Engineer: The target is an Immunity protein 35 domain-containing protein from Alphaproteobacteria: MTEDEARAAADSLLETMDKKGHRMAFVEAKASTRYPGEWNVIYDLFSPQGTLIDGPIVVIVDENSAEARLMEGP

The starting design is an 87-residue minibinder: QNFSVKKPVKIGSRDFTINLAIDGDEVWVKAIENTKNGPKVYRFKVKIEKNGIEVTEKVGINVSDPDAEEIAKELIKEIEKIIDELR

The predicted pose of the binder on its target:
Amino acid sequence: MTEDEARAAADSLLETMDKKGHRMAFVEAKASTRYPGEWNVIYDLFSPQGTLIDGPIVVIVDENSAEARLMEGP
Amino acid sequence: QNFSVKKPVKIGSRDFTINLAIDGDEVWVKAIENTKNGPKVYRFKVKIEKNGIEVTEKVGINVSDPDAEEIAKELIKEIEKIIDELR
């Protein structure tokens, strides 16, 4: 899986979400060194007014299935 | 382990929210102070080590504070405390 493919899978997940006018801005995609076969795709969150209000927001992508999930709290 | 954490912290009279995204020993960090003139943002990349942390990147985003370097040092201390609590 390439960085571009990992990003595309993460973008597809985020497009299914109602962002209520907020925008996810891509920062980077990086293969996990700890979890082989996973990618971390990093975003910043901007308000409807264009203000950076949150981040990092991480989408974890499985390299084999291309399934994506949000990184969650403990 | 991979997970995210948000923690409010104070540095002097200033209030920050520190956001961490943790993947094993790799950590993406953003500290955000919401001010009347908009948010001030400090971004870090951190590696968790046996005896502490290594800061591998630090960037101020929309920061014009005259004490920005001192604030960044204090934020790094708070980040280390959060990571130590998670060990």

Where do they meet?

Analyst: The binder's first four strands lie against a target sheet and its loops. Binder Trp28 rests on target Asn40, Ile42 and Pro56, while binder Ser4 pairs backbones with target Glu72. All structures and binding effects here are computed, not measured, and may be mistaken.

Engineer: Do V29T, P39L and R43I together make the binder stick better?

Analyst: No, predicted binding is far worse, with no reliable placement. In strands 3 and 4, binder Val29 originally grazes target Pro56, Pro39 rests on target Thr51, and Arg43 has no lasting partner. No single replacement can be blamed.

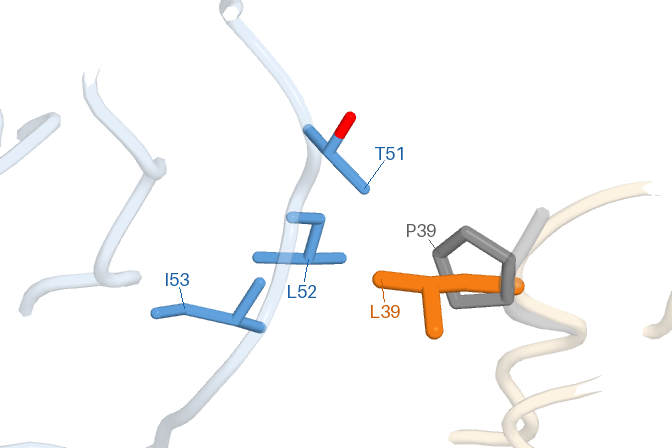
P39L overlaid on the earlier pose near target Thr51, Leu52 and Ile53, with the old side chain gray, the new orange and target residues blue. Here and below, any dashes link polar atoms that lie close in one sampled model; a bond that most other predictions lack is treated as absent in the text.

Engineer: Should I expect A21P to leave binding intact, or change it?

Analyst: Expect a large change for the worse, with no trustworthy pose. Binder Ala21, in strand 2, sits against target Pro56. Proline lacks a backbone NH and probably disrupts the strand.

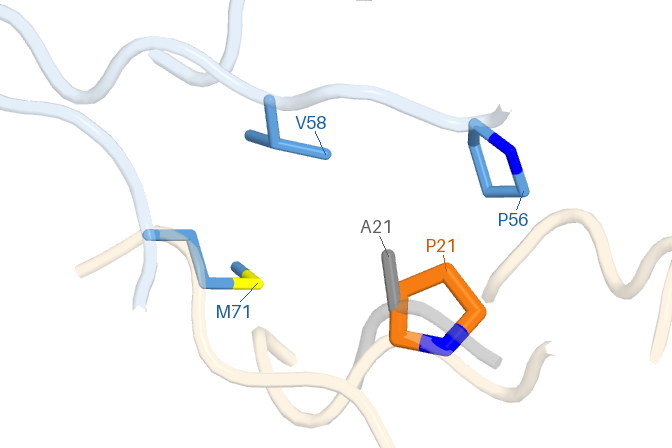
A21P overlaid on the earlier pose near target Pro56, Val58 and Met71.

Engineer: Does V5L leave binding intact?

Analyst: Yes, and it improves predicted binding, giving a new working design. Binder Val5, in strand 1, brushes target Pro74, while leucine makes no persistent target contact, so the contacts don't explain the gain.

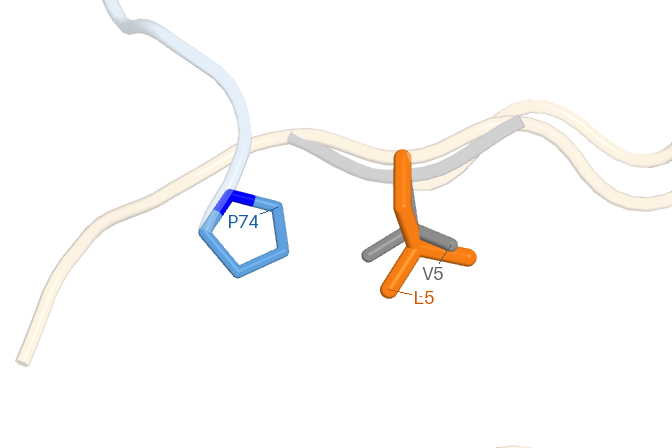
V5L near target Pro74.

Engineer: Which binds more tightly, the F3W variant or the working design?

Analyst: The working design, by a wide predicted margin. Both rings at this strand 1 position lie against target Pro74, and binder Asn2 even gains contact with target Met71. Tryptophan may be too bulky, but the contacts reveal no cause.

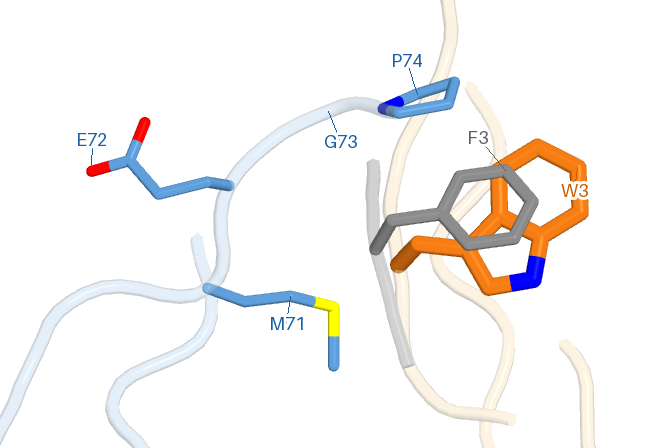
F3W beside target Met71, Glu72, Gly73 and Pro74.

Engineer: Does combining G24L, P39Q and K45N favour binding?

Analyst: It strongly disfavours predicted binding, leaving the placement uncertain. Binder Gly24 sits in a loop skimming target Arg34, Pro39 meets target Thr51, and Lys45, in strand 4, forms a salt bridge with target Glu28. Losing that charge or glycine's flexibility could matter, but neither is isolated.

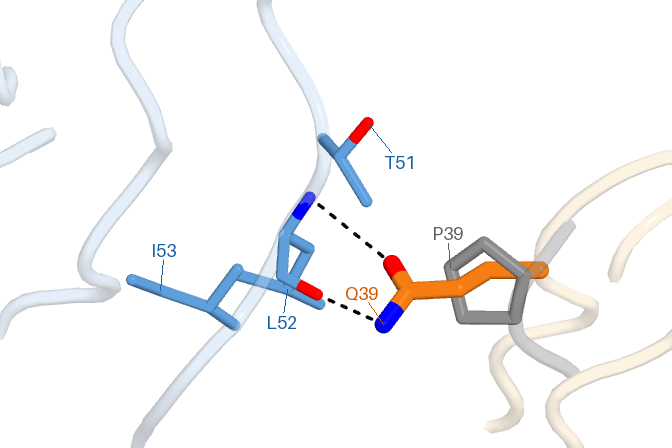
P39Q near target Thr51, Leu52 and Ile53.

Engineer: Does the N2Q variant bind more tightly or more loosely?

Analyst: More tightly in the model, so it becomes the working design. Binder Asn2, in strand 1, leans on target Tyr35. Glutamine keeps that, reaches target Ile60, and hydrogen-bonds to target Glu38 and Arg69. Its extra methylene plausibly puts the amide within better reach of those charges.

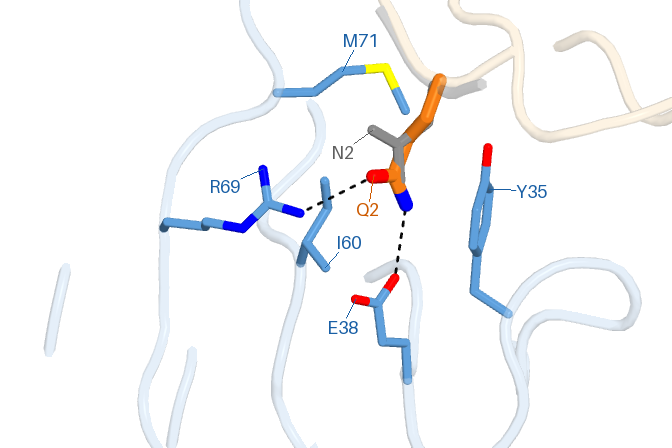
N2Q among target Tyr35, Glu38, Ile60, Arg69 and Met71.

Engineer: Do K30M, R43K and V59I together improve binding?

Analyst: Yes, predicted binding improves, and all three join the working design. In strand 3, binder Met30 keeps lysine's contacts with target Leu52 and Gly55 and adds Asp54, but surrenders the salt bridge to target Asp44. Binder Lys43 takes over that bridge, whereas arginine only grazes target Val27. Position 59, in strand 5, has no regular target contact either way. Dividing nonpolar and charged duties may help, though the credit belongs to the set.

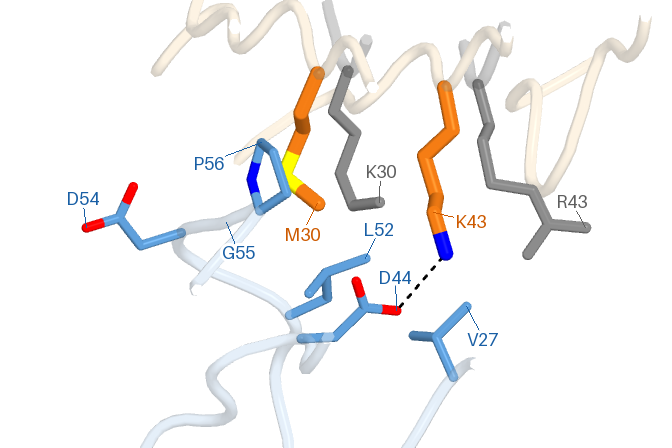
K30M and R43K near target Val27, Asp44, Leu52, Asp54 and Gly55.

Engineer: Should I expect Q1M to change binding?

Analyst: Expect it to stay about the same, so Gln1 remains. This terminal binder residue hydrogen-bonds to target Tyr35 through its backbone, which methionine does equally well. Binder Phe3 adds contact with target Gly73, without evident benefit.

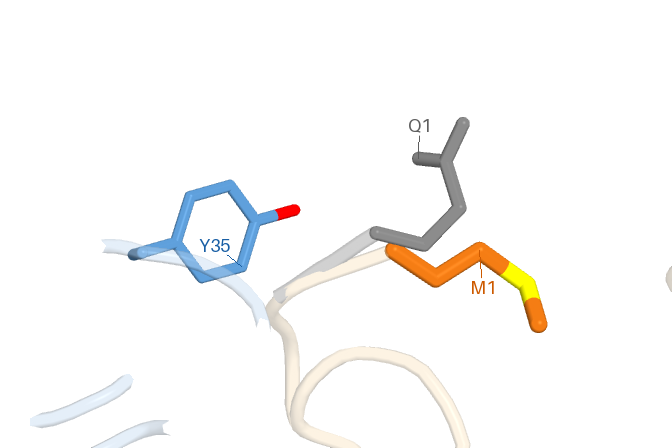
Q1M beside target Tyr35.

Engineer: Does Q2W leave binding intact?

Analyst: No, it severely impairs predicted binding. Tryptophan touches target Tyr35, Asn40, Ile60 and Met71 but loses the hydrogen bonds to target Glu38 and Arg69. Binder Asp23 and Trp28 also lose packing against target Asn40, and Asp23 against target Tyr35. The ring seems to crowd out its neighbours.

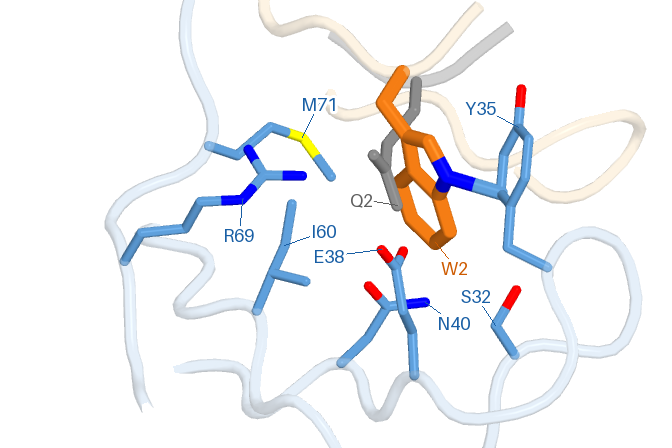
Q2W among target Tyr35, Glu38, Asn40, Ile60, Arg69 and Met71.

Engineer: Compare the D23N, V29K and M30I variant with the working design.

Analyst: The working design is predicted to bind far better, and the variant has no dependable pose. Binder Asp23, in strand 2, normally hydrogen-bonds to target Ser32 and Asn40. The variant removes its charge, adds one near target Pro56, and puts a branched side chain where Met30 meets target Leu52. Any could contribute.

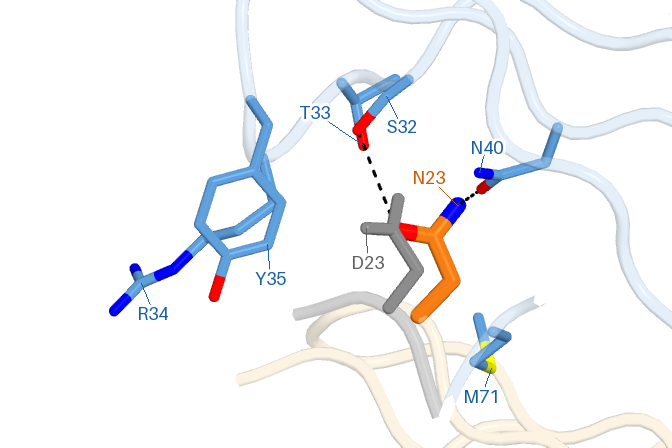
D23N near target Ser32, Tyr35 and Asn40.

Engineer: Do Q1L, D23Q and W28T together favour binding?

Analyst: They heavily disfavour it in the prediction, which finds no convincing arrangement. Besides altering the terminus and Asp23, they remove binder Trp28, in strand 3, which hydrogen-bonds to target Glu28 and covers target Asn40, Ile42 and Pro56. Threonine could hardly span that surface, though its share is uncertain.

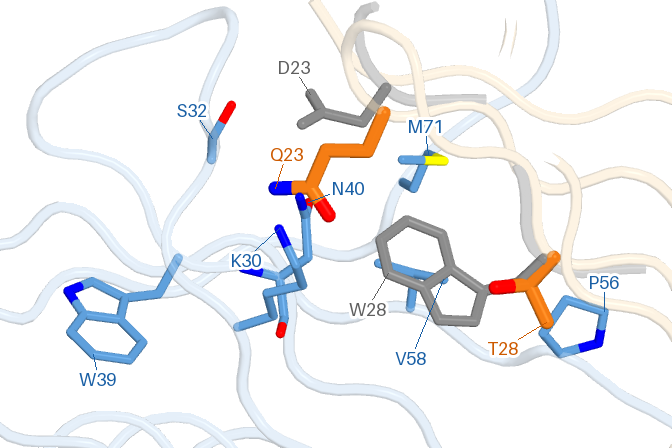
W28T and D23Q overlaid on the earlier pose near target Ser32, Asn40 and Pro56.

Engineer: Is binding tighter or looser with D23E?

Analyst: Looser, by prediction. Glutamate retains the hydrogen bonds to target Ser32 and Asn40 and still rests on Asn40, but loses contact with target Tyr35. With charge unchanged, the shorter aspartate apparently fits better.

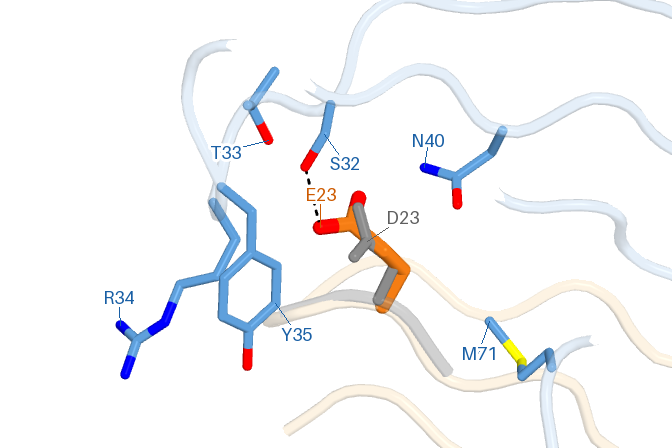
D23E near target Ser32, Tyr35 and Asn40.

Engineer: Do F3Y, I22V and K43I make the binder stick better?

Analyst: No, modelled binding is much worse and the pose unresolved. They add a hydroxyl to the ring on target Pro74, shorten a strand 2 residue grazing target Met71, and remove the charge paired with target Asp44. That last loss is a plausible but unproven cause.

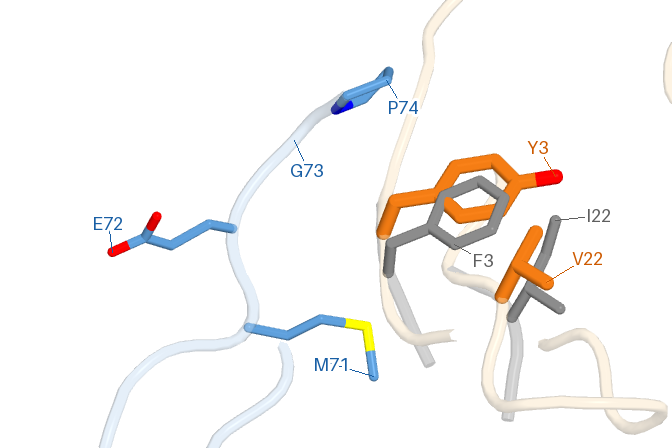
F3Y and I22V near target Met71, Gly73 and Pro74.

Engineer: Should I expect Q1L, F3S and D23Q together to change binding?

Analyst: Yes, expect it to worsen. Binder Leu1 keeps the backbone bond to target Tyr35, but Ser3 only skims target Met71 through Pro74. Binder Gln23 keeps its bond to target Asn40 and touches Met71, but loses the bond to Ser32. New contacts from binder Ser4 to target Gly73 and binder Glu26 to target Thr33 don't compensate. Since Q1L and D23Q permit a pose here, W28T looks more suspect in the earlier combination.

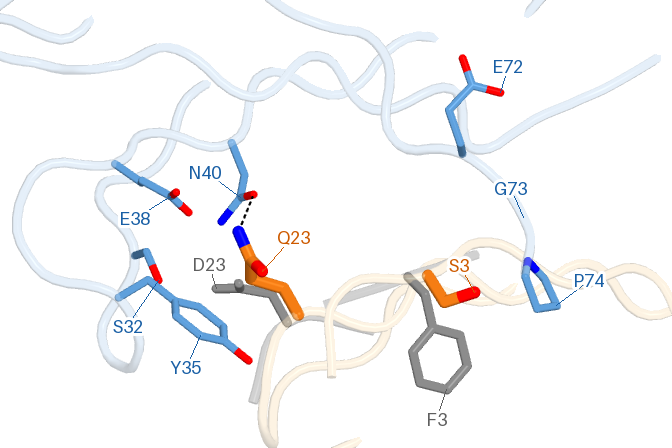
D23Q and F3S near target Ser32, Tyr35, Asn40 and Pro74.

Engineer: Does P39N leave binding intact?

Analyst: Yes, predicted binding is essentially unchanged, and Pro39 stays. Asparagine keeps the contact with target Thr51 and hydrogen-bonds to the backbone of target Leu52, while binder Ile32 gains contact with target Asp54. The new bond may merely replace one to water.

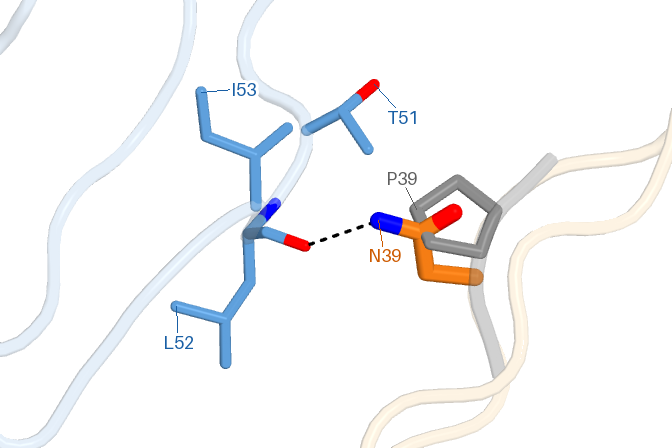
P39N beside target Thr51, Leu52 and Ile53.

Engineer: Which binds more tightly, the K43F variant or the working design?

Analyst: The working design, by far, in the model. The variant finds no credible placement. Phenylalanine cannot form lysine's salt bridge, and with methionine at binder position 30, target Asp44 probably lacks a charged partner.

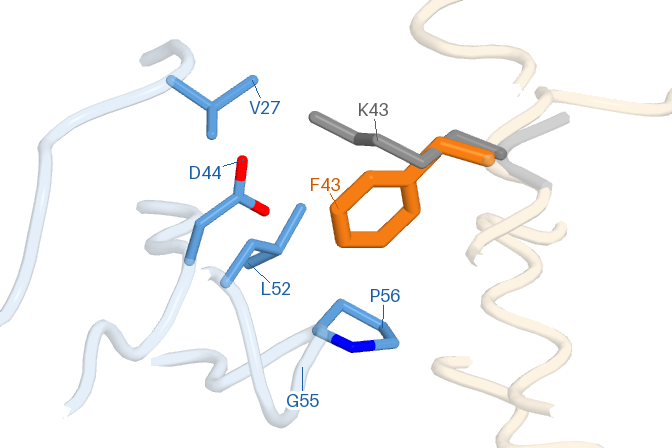
K43F overlaid on the earlier pose near target Val27, Asp44 and Leu52.

Engineer: Do A21L, E26R and I32V together favour binding?

Analyst: They sharply disfavour predicted binding, and no pose is secure. Leucine may crowd target Pro56, where alanine fits. In strand 3, arginine reverses the charge that pairs binder Glu26 with target Lys30, and valine trims a residue brushing target Ile53 and Asp54. Their effects can't be separated.

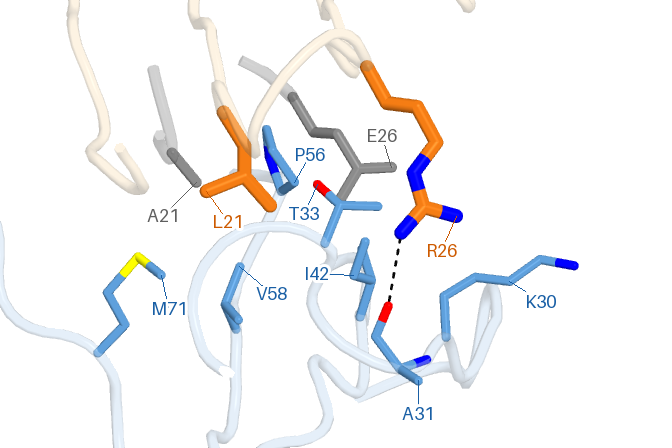
A21L and E26R near target Lys30, Thr33 and Pro56.

Engineer: Which design is best overall?

Analyst: The one carrying N2Q, V5L, K30M, R43K and V59I, with a confidently modelled interface and far better predicted binding than the start: QQFSLKKPVKIGSRDFTINLAIDGDEVWVMAIENTKNGPKVYKFKVKIEKNGIEVTEKIGINVSDPDAEEIAKELIKEIEKIIDELR

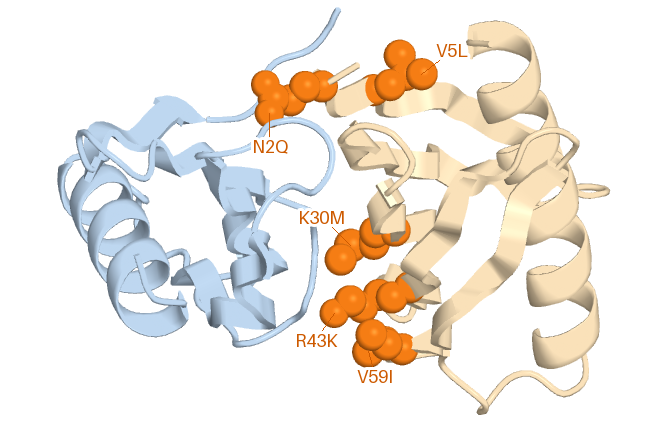
The final complex, with the target pale blue, the binder pale orange and changed side chains as orange spheres.

Engineer: What does this target want from a binder?

Analyst: The predictions favour glutamine at binder position 2 for target Glu38 and Arg69, phenylalanine at 3 against target Pro74, and a short aspartate at 23 for target Ser32, Tyr35 and Asn40. Leucine at 5 helps for unclear reasons. They favour Met30 on target Leu52 together with Lys43 facing target Asp44.

Binder Ala21 and Trp28 cover target Pro56, and Ser4 pairs backbones with target Glu72. Binder Lys6, Glu26 and Lys45 complement target Asp54, Lys30 and Glu28. These look worth keeping, though most are never varied alone. Position 1 tolerates methionine, and 39 asparagine.

The predictions argue against tryptophan at 2 or 3, proline at 21, a longer side chain at 23, and a hydrophobic replacement for Lys43.